Substitutions in an antibody Fv against Arabidopsis GNAT10

The target is the chloroplastic GCN5-related N-acetyltransferase 10 (GNAT10) of Arabidopsis thaliana: CASTESLTSLTQNNAAEIELKYLVSQHGWDVRRLNRDDEDEIRRVSLVQAEAFHIPLALFDDFFFMFFQAEVLSALLYKLKNSPPDRYACLVAEQTSETETLSSSSVVGVVDVTAQTESSVLRYFPGVEEYLYVSGLAVSKSQRRKKMASTLLKACDVLCYLWGFKLLALRAYEDDAAARNLYSNAGYSVVETDPLWTSTWIGRKRRVLMSKRFS

The starting antibody Fv is: VH: EVQLVESGGGLVQPGGSLRLSCAASGFTFSDYYIHWVRQAPGKGLEWVAYIQPDSGMTYYADSVKGRFTISADTSKNTAYLQMNSLRAEDTAVYYCAREWDAADAFDIWGQGTLVTVSS VL: DIQMTQSPSSLSASVGDRVTITCRASQTISTWLNWYQQKPGKAPKLLIYAASDLQSGVPSRFSGSRSGTDFTLTISSLQPEDFATYYCQQSWDTPRTFGQGTKVEIK

Modelled complex:
């Protein structure tokens, strides 16, 4: 049980369920850390991520999706294997159940949280030496659910507190109003874009940096 | 226009029952969580219960659990609060409210309906 | 349950005064705190969501801020229409809980 004292300190009056399994349980969603010992769950997570970020092709799309999913799975396995447990988490969302079912495919949303020290972010936050970066927020296309994304973002807030970070950061495409509204509604603010941020790659849309400060 | 209208309040004896209605208009009712919040005369706001009309998911405050039942009829865009075994402390104005995606705030409230539990 | 402790319970102020109302959560709730205004005989009205964001149509004299579990509603220059009762409410977890309210009265 990682950081039991820290989790207990965070929620010392009402903490028992959070310490045991779930970071957040709301709106019919339970959010917890991915079980790195559960190969079926890891594959399910990679599928949810791949479905959310796949760019369909006109020809041979099924073939290219298989390769894209394999790449997503490989990246996830690499992070799980090579990251300290207090510097990386893959958070998963599943439907709340009053009784456990035998089904192993209950995960329908995911988000990655990674400790980072990139100067492209830190230059805007004097006195902050590291931050948590939120990435890969994805929900299953077959189960687009209200409040699942916001519940995943609340779980990111819980990790930020538990790990002792003062700053959450993420990037959203400049022209993606739906994503920017989602993050704004969850308390993230746009950090002013600097022309020197032209580190966006050739041929990619520009992104804006958004952040949420914890004091 | 977006609106919630409560009805069904009135005077009832202790131990009695009453059903409140919350009629929604101007938005897609099944997409939103609907809450009941009450306010005793001269007192503050107290959350009572919520329902997600599409999934049927509900949650109740401990003070009303087992006595109150929240339900919804999506064909009528209406939520209901069935109040049984009423007590004097249940006397309040009952508001229904819509939960908005922005910080899950209550952005739309009805005008309220008064429930008085008295012999 | 998350307790929301609001202070003061009432205050008297004159038009033009700067008014500050505070609300403390019994645990971390991140930015999931909302402020409502309620006038006598009326339903509450959302003023501020996510600790600091103004609802559409709310005058800019209202502002919200957060420091840890302490939240503040500020009215920079009180107007006659601002005499009302103000409630904070956490939206972090169920059950939703409100502060006990702050009545702002004319001096």
């Amino acid at each position: 049980c990682a950081s039991t004292e820290s989790l207990t300190s965070l929620t010392q009056n009402n903490a028992a369920e959070i310490e045991l399994k779930y970071l957040v349980s709301q709106h019919g969603w339970d959010v917890r850390r991915l079980n790195r010992d559960d190969e079926d769950e890891i594959r399910r997570v990679s599928l949810v991520q791949a479905e959310a970020f796949h760019i369909p092709l006109a020809l041979f799309d099924d073939f290219f999706f298989m390769f894209f999913q394999a790449e997503v799975l490989s990246a996830l396995l690499y992070k799980l294997k090579n990251s300290p447990p207090d510097r990386y988490a893959c958070l998963v969302a599943e439907q709340t159940s009053e009784t456990e079912t035998l089904s192993s495919s209950s995960v329908v949303g995911v988000v990655d949280v990674t400790a980072q020290t990139e100067s492209s972010v830190l230059r805007y936050f004097p006195g902050v030496e590291e931050y948590l970066y939120v990435s890969g927020l994805a929900v299953s296309k077959s189960q687009r659910r209200k409040k699942m994304a916001s519940t995943l973002l609340k779980a990111c807030d819980v990790l930020c507190y538990l790990w002792g970070f003062k700053l959450l950061a993420l990037r959203a495409y400049e022209d993606d109003a739906a994503a920017r509204n989602l993050y704004s509604n969850a308390g993230y603010s746009v950090v002013e874009t600097d022309p020197l941020w032209t580190s966006t790659w050739i041929g990619r849309k520009r992104r804006v940096l958004m952040s949420k400060r914890f004091s | 226009e977006v609106q919630l209208v409560e009805s069904g309040g009135g005077l009832v004896q202790p131990g009695g029952s009453l059903r409140l209605s919350c009629a929604a208009s101007g938005f897609t009712f099944s997409d939103y969580y609907i809450h009941w919040v009450r306010q005793a005369p001269g007192k503050g706001l107290e959350w009572v219960a919520y329902i997600q009309p599409d999934s049927g998911m509900t949650y109740y405050a401990d003070s009303v659990k087992g006595r109150f039942t929240i339900s919804a009829d999506t064909s009528k865009n209406t939520a209901y609060l069935q109040m049984n075994s009423l007590r004097a402390e249940d006397t309040a104005v009952y508001y229904c409210a819509r939960e908005w995606d922005a910080a899950d705030a209550f952005d739309i409230w009805g005008q309220g309906t008064l429930v008085t539990v008295s012999s | 349950d998350i307790q929301m402790t609001q202070s003061p319970s009432s205050l008297s102020a004159s038009v033009g005064d700067r008014v500050t109302i505070t609300c403390r959560a019994s645990q971390t709730i991140s930015t999931w705190l909302n402020w409502y205004q309620q006038k006598p005989g009326k339903a509450p009205k959302l003023l501020i969501y996510a600790a600091s964001d103004l609802q559409s149509g709310v005058p800019s004299r209202f502002s919200g801020s957060r420091s840890g579990t302490d939240f503040t509603l500020t009215i920079s220059s009180l107007q006659p229409e601002d005499f009302a009762t103000y409630y904070c409410q956490q939206s972090w977890d169920t059950p939703r809980t409100f502060g006990q309210g702050t009545k702002v009265e004319i001096k």

The site centres on helical target residues from A149 to Y161 and from L182 to A186, bordered by Q26 to G28, the loop lysines K146 and K147, and K212 to F214. Numbering is sequential along each chain shown and follows no antibody scheme. All structures and binding outcomes here come from prediction, and none is measured.

Each variant is compared with the parent sequence, meaning the best design up to that point.

Variant 1. What does heavy-chain Q52D/D104E, in CDR-H2 and CDR-H3, do to the starting design?

Result: It ranks slightly better and becomes the parent sequence. Heavy-chain Q52 has no consistent partner, whereas D52 forms a salt bridge with target K146. The longer acid at 104 keeps the bridge to target K154, trades the one to K147 for packing, and hydrogen-bonds to S150. Acids plausibly suit this lysine-rich patch, though the gain cannot be assigned to either substitution.

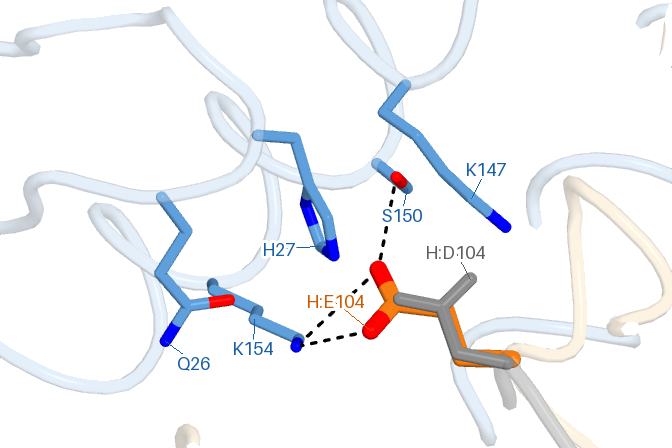
Heavy-chain D104E, with the old side chain gray, the new one orange, and target Q26, H27, K147, S150 and K154 blue. Each close-up shows one of several predicted models, with close polar atoms joined by dashes; the text goes by what most predictions agree on, which may be fewer bonds.

Variant 2. How does heavy-chain Y33Q/A103S, in CDR-H1 and CDR-H3, compare?

Result: Predicted affinity decreases. Heavy-chain Y33 lies against target H27, K146 and K147. Glutamine hydrogen-bonds to H27 and K147 but packs only against the latter, and serine at 103 hardly reaches target N185, where alanine rests. The bridge from heavy-chain D52 to target K146 also disappears. The new polar contacts apparently fail to repay these losses.

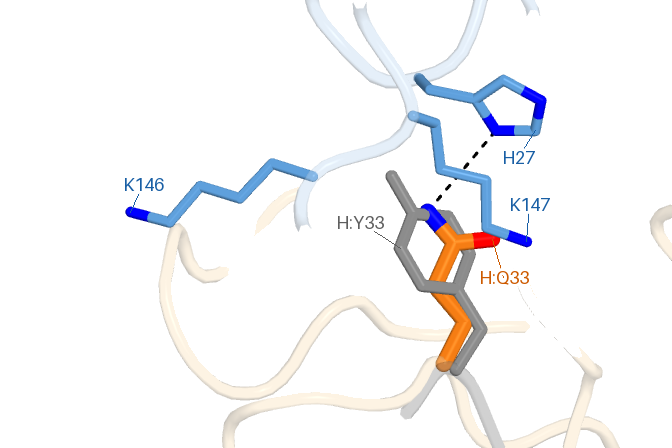
Heavy-chain Y33Q beside target H27, K146 and K147.

Variant 3. What follows from lengthening a CDR-H1 acid with heavy-chain D31E?

Result: The ranking is about the same, and the parent sequence stays. Either acid only grazes target K146, so its length probably matters little. A few contacts shift elsewhere without evident net effect.

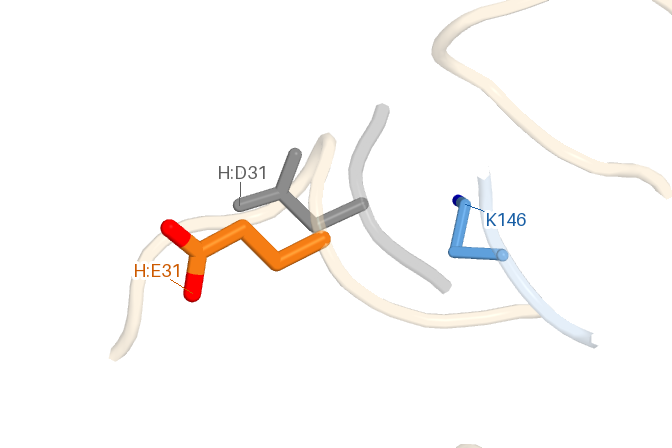
Heavy-chain D31E near target K146.

Variant 4. How does light-chain S30R, in CDR-L1, fare?

Result: It is a far poorer predicted binder. The serine sits against target D157 and hydrogen-bonds to both D157 and K212. With arginine, the antibody cannot be placed reliably. A long cation may not fit where a small hydroxyl lies between an acid and a lysine.

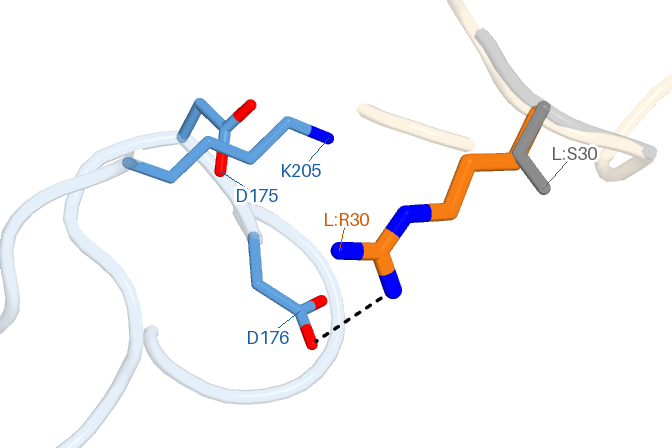
Light-chain S30R, with the old binder laid onto the new pose near target D175, D176 and K205.

Variant 5. What is the effect of heavy-chain P53E/A103T, in CDR-H2 and CDR-H3?

Result: The variant ranks far worse. In the parent sequence, heavy-chain P53 only brushes target K146, and heavy-chain A103 rests on target N185. No dependable arrangement emerges for the variant, so contacts cannot explain the loss. Removing a proline or adding a branched side chain could each disturb a loop.

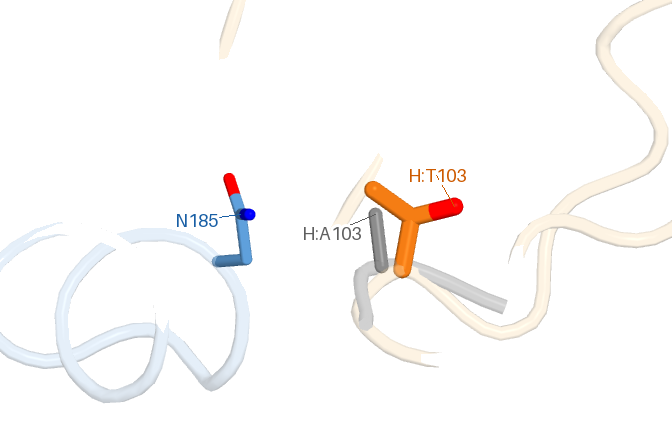
Heavy-chain A103T with target N185.

Variant 6. What happens with heavy-chain M57Y/A103P, in the same two loops?

Result: Predicted affinity increases greatly, and both substitutions are carried forward. Tyrosine covers target H27 and G28, as methionine does, and proline takes over alanine's contact with target N185. Nearby, the heavy-chain A102 backbone gains a hydrogen bond to target N185, and heavy-chain E104 gains one to target H27. A flat ring may fit better over the target loop, and proline may hold CDR-H3 in a useful shape, but their shares cannot be separated.

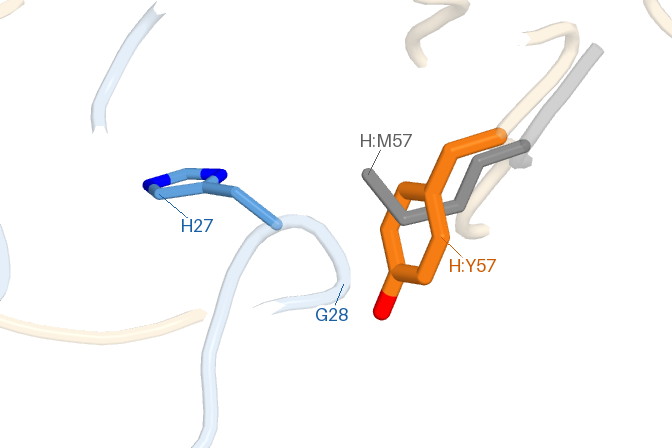
Heavy-chain M57Y beside target H27 and G28.

Variant 7. How does heavy-chain P103Q behave on its own?

Result: The modelled interface deteriorates sharply. The antibody adopts another pose, with glutamine against target A178 instead of N185. This single substitution shows that position 103 matters, perhaps because proline restricts the backbone in a way glutamine cannot.

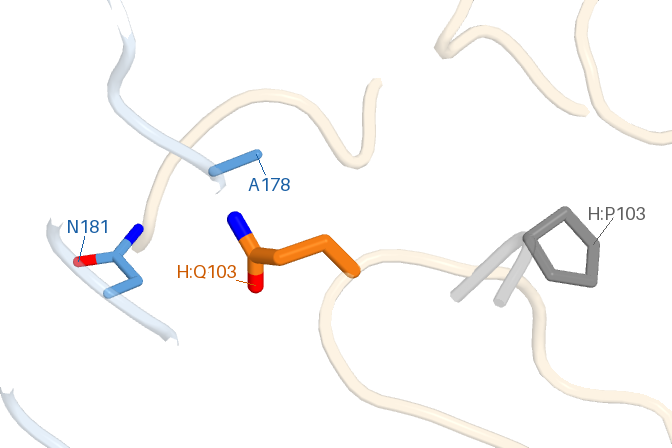
Heavy-chain P103Q, with the old binder laid onto the new pose near target A178 and N181.

Variant 8. What does a larger side chain next door, heavy-chain A102I, do?

Result: Predicted affinity is essentially unchanged, so alanine stays. Isoleucine keeps the backbone hydrogen bond to target N185 and adds packing against S150, L182, N185 and A186. Meanwhile, heavy-chain E104 loses its bond to target H27, and heavy-chain D101 its packing on target K147. There is evidently room here, but more contact need not raise the ranking.

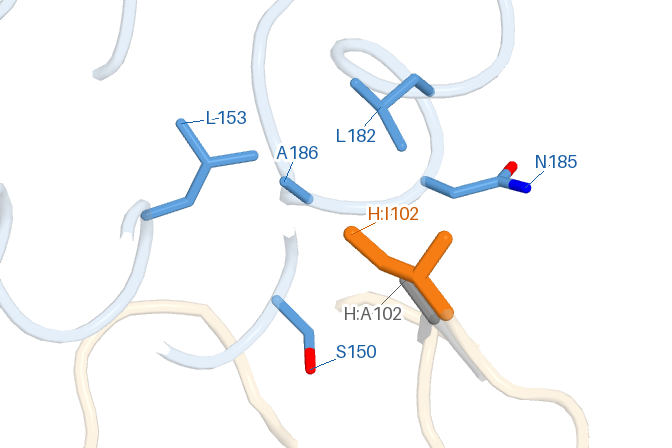
Heavy-chain A102I among target S150, L153, L182, N185 and A186.

Variant 9. Where does heavy-chain Y57M/E104Q rank?

Result: It ranks far worse, with no trustworthy pose. The ring over target H27 and G28 is gone, as is the charge that pairs with target K154. Since earlier designs dock with methionine at 57, neutralising position 104 is a reasonable suspect, although it is not tested alone.

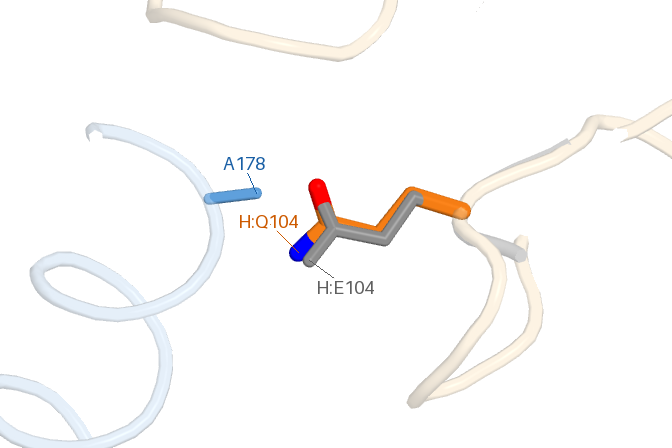
Heavy-chain E104Q, with the old binder laid onto the new pose near target A178.

Variant 10. What comes of combining heavy-chain A102M with light-chain R96Q, in CDR-L3?

Result: The pair is expected to enhance affinity slightly and joins the parent sequence. Methionine spreads over target A149, S150, L182, N185 and A186 while retaining the backbone bond to N185. Light-chain R96 holds a positive charge close to target K147 and K154, whereas neutral glutamine merely skims target H27. Given that similar packing by isoleucine brings no gain, relief of repulsion may contribute, as may methionine's flexibility.

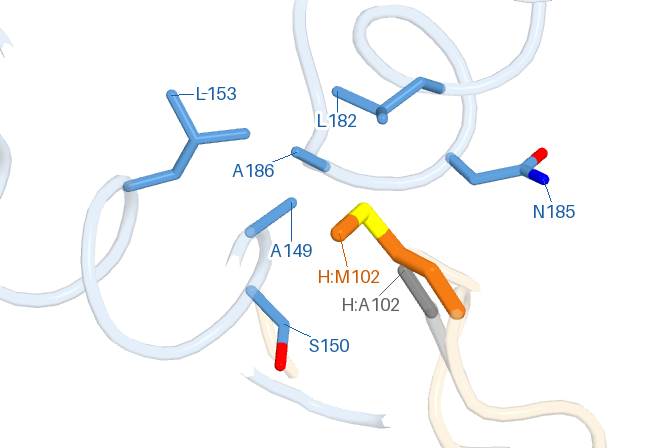
Heavy-chain A102M among target A149, S150, L153, L182, N185 and A186.

Variant 11. How does heavy-chain P103Q fare together with light-chain W92K, in CDR-L3?

Result: This is a much poorer predicted binder. Light-chain W92 packs against target K154, D157 and V158, and its backbone bonds to Q26 and K154. In the variant the antibody shifts, leaving both new residues near target A178. Because P103Q alone causes a large loss, the cost of W92K remains unknown.

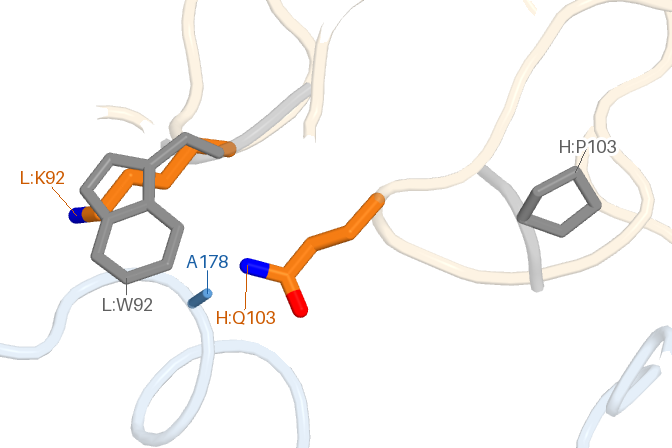
Light-chain W92K and heavy-chain P103Q, with the old binder laid onto the new pose near target A178.

Variant 12. What about heavy-chain E104L with light-chain Q96R?

Result: Predicted affinity decreases steeply. Heavy-chain E104 bridges target K147 and K154 and hydrogen-bonds to S150, none of which a leucine side chain can do. In the altered pose, leucine meets target A177, A178 and N181, and arginine bonds to N181. Earlier parent sequences tolerate that arginine, which points to the missing acid as the likelier cause.

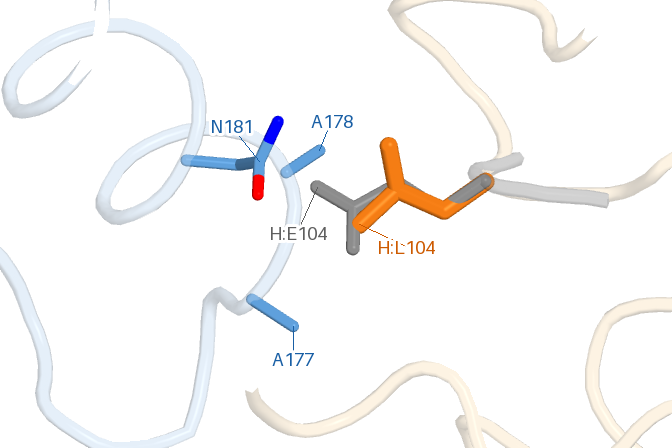
Heavy-chain E104L, with the old binder laid onto the new pose near target A177, A178 and N181.

Variant 13. How does heavy-chain D52Q perform alongside light-chain W32D, in CDR-L1?

Result: It ranks worse. Glutamine still touches target K146 but gives up the salt bridge. Light-chain W32 lies across target S150, K154 and A186 and hydrogen-bonds to D157, while aspartate scarcely reaches K154. Either loss could matter, and a short acid seems a poor replacement for a broad ring even beside a lysine.

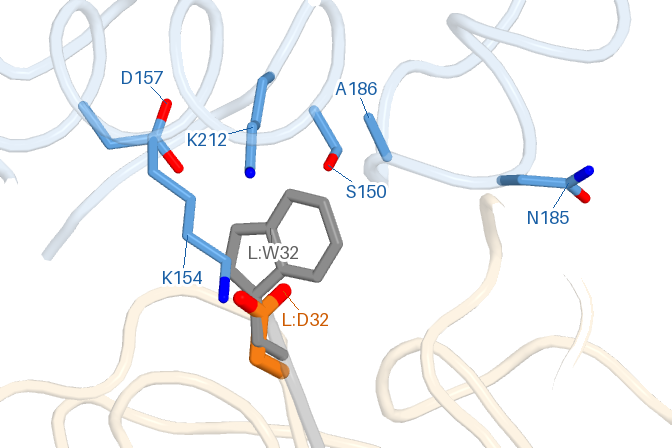
Light-chain W32D with target S150, K154, D157, N185, A186 and K212.

Variant 14. What does light-chain W32M do by itself?

Result: It is expected to reduce affinity greatly. The pose changes, and methionine finds no lasting contact with the target. Hydrophobic character alone seems insufficient to replace tryptophan's flat surface and its hydrogen bond to target D157.

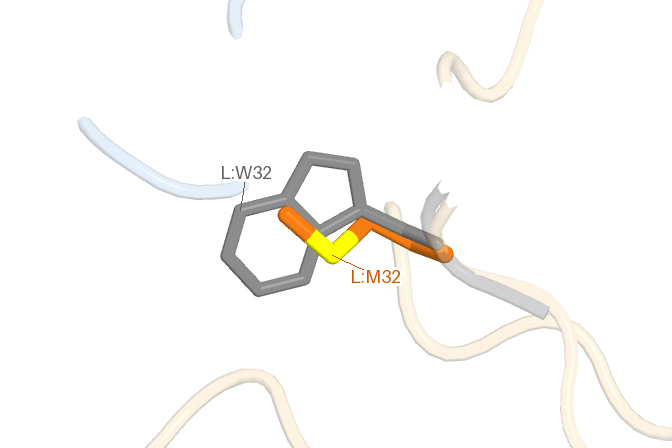
Light-chain W32M, with the old binder laid onto the new pose and no target residue close enough to draw.

Variant 15. How does light-chain W32F/W92E compare?

Result: The modelled interface deteriorates severely, and the antibody's placement becomes uncertain. Phenylalanine is aromatic but cannot donate the hydrogen bond to target D157. Glutamate at 92 removes a large ring and would bring a negative charge near that same acid. Either substitution could be responsible.

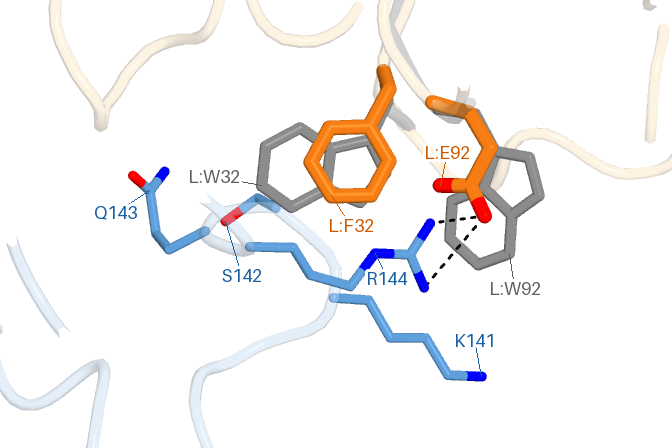
Light-chain W32F/W92E, with the old binder laid onto the new pose near target K141, S142, Q143 and R144.

The best design overall is variant 10, which carries heavy-chain Q52D/M57Y/A102M/A103P/D104E and light-chain R96Q. It ranks far better than the start, and its interface is predicted with confidence.

Its sequence is: VH: EVQLVESGGGLVQPGGSLRLSCAASGFTFSDYYIHWVRQAPGKGLEWVAYIDPDSGYTYYADSVKGRFTISADTSKNTAYLQMNSLRAEDTAVYYCAREWDMPEAFDIWGQGTLVTVSS VL: DIQMTQSPSSLSASVGDRVTITCRASQTISTWLNWYQQKPGKAPKLLIYAASDLQSGVPSRFSGSRSGTDFTLTISSLQPEDFATYYCQQSWDTPQTFGQGTKVEIK

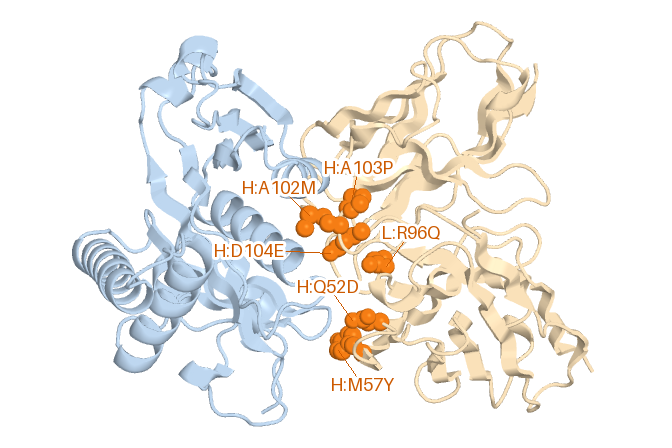
The final complex, with the target pale blue, the binder pale orange, and side chains that differ from the start as orange spheres.

Against this target, the predictions favor acids facing the lysines: heavy-chain D52 at target K146, heavy-chain E99 at target K147, and heavy-chain E104 between target K147 and K154. They favor proline at heavy-chain 103 against target N185, accompanied by tyrosine at heavy-chain 57 over target H27 and G28. Heavy-chain 102 accepts small or larger hydrophobic side chains, and heavy-chain 31 accepts either acid.

On the light chain, the predictions favor a small hydrogen-bonding residue at 30 and tryptophan at 32, both beside target D157. Tryptophan at light-chain 92 and a neutral residue at 96 also appear suitable, though that evidence comes only from paired substitutions. The changes to avoid, as modelled, are arginine at light-chain 30, replacement of the interface tryptophans, glutamine at heavy-chain 103 and, most likely, loss of the negative charge at heavy-chain 104.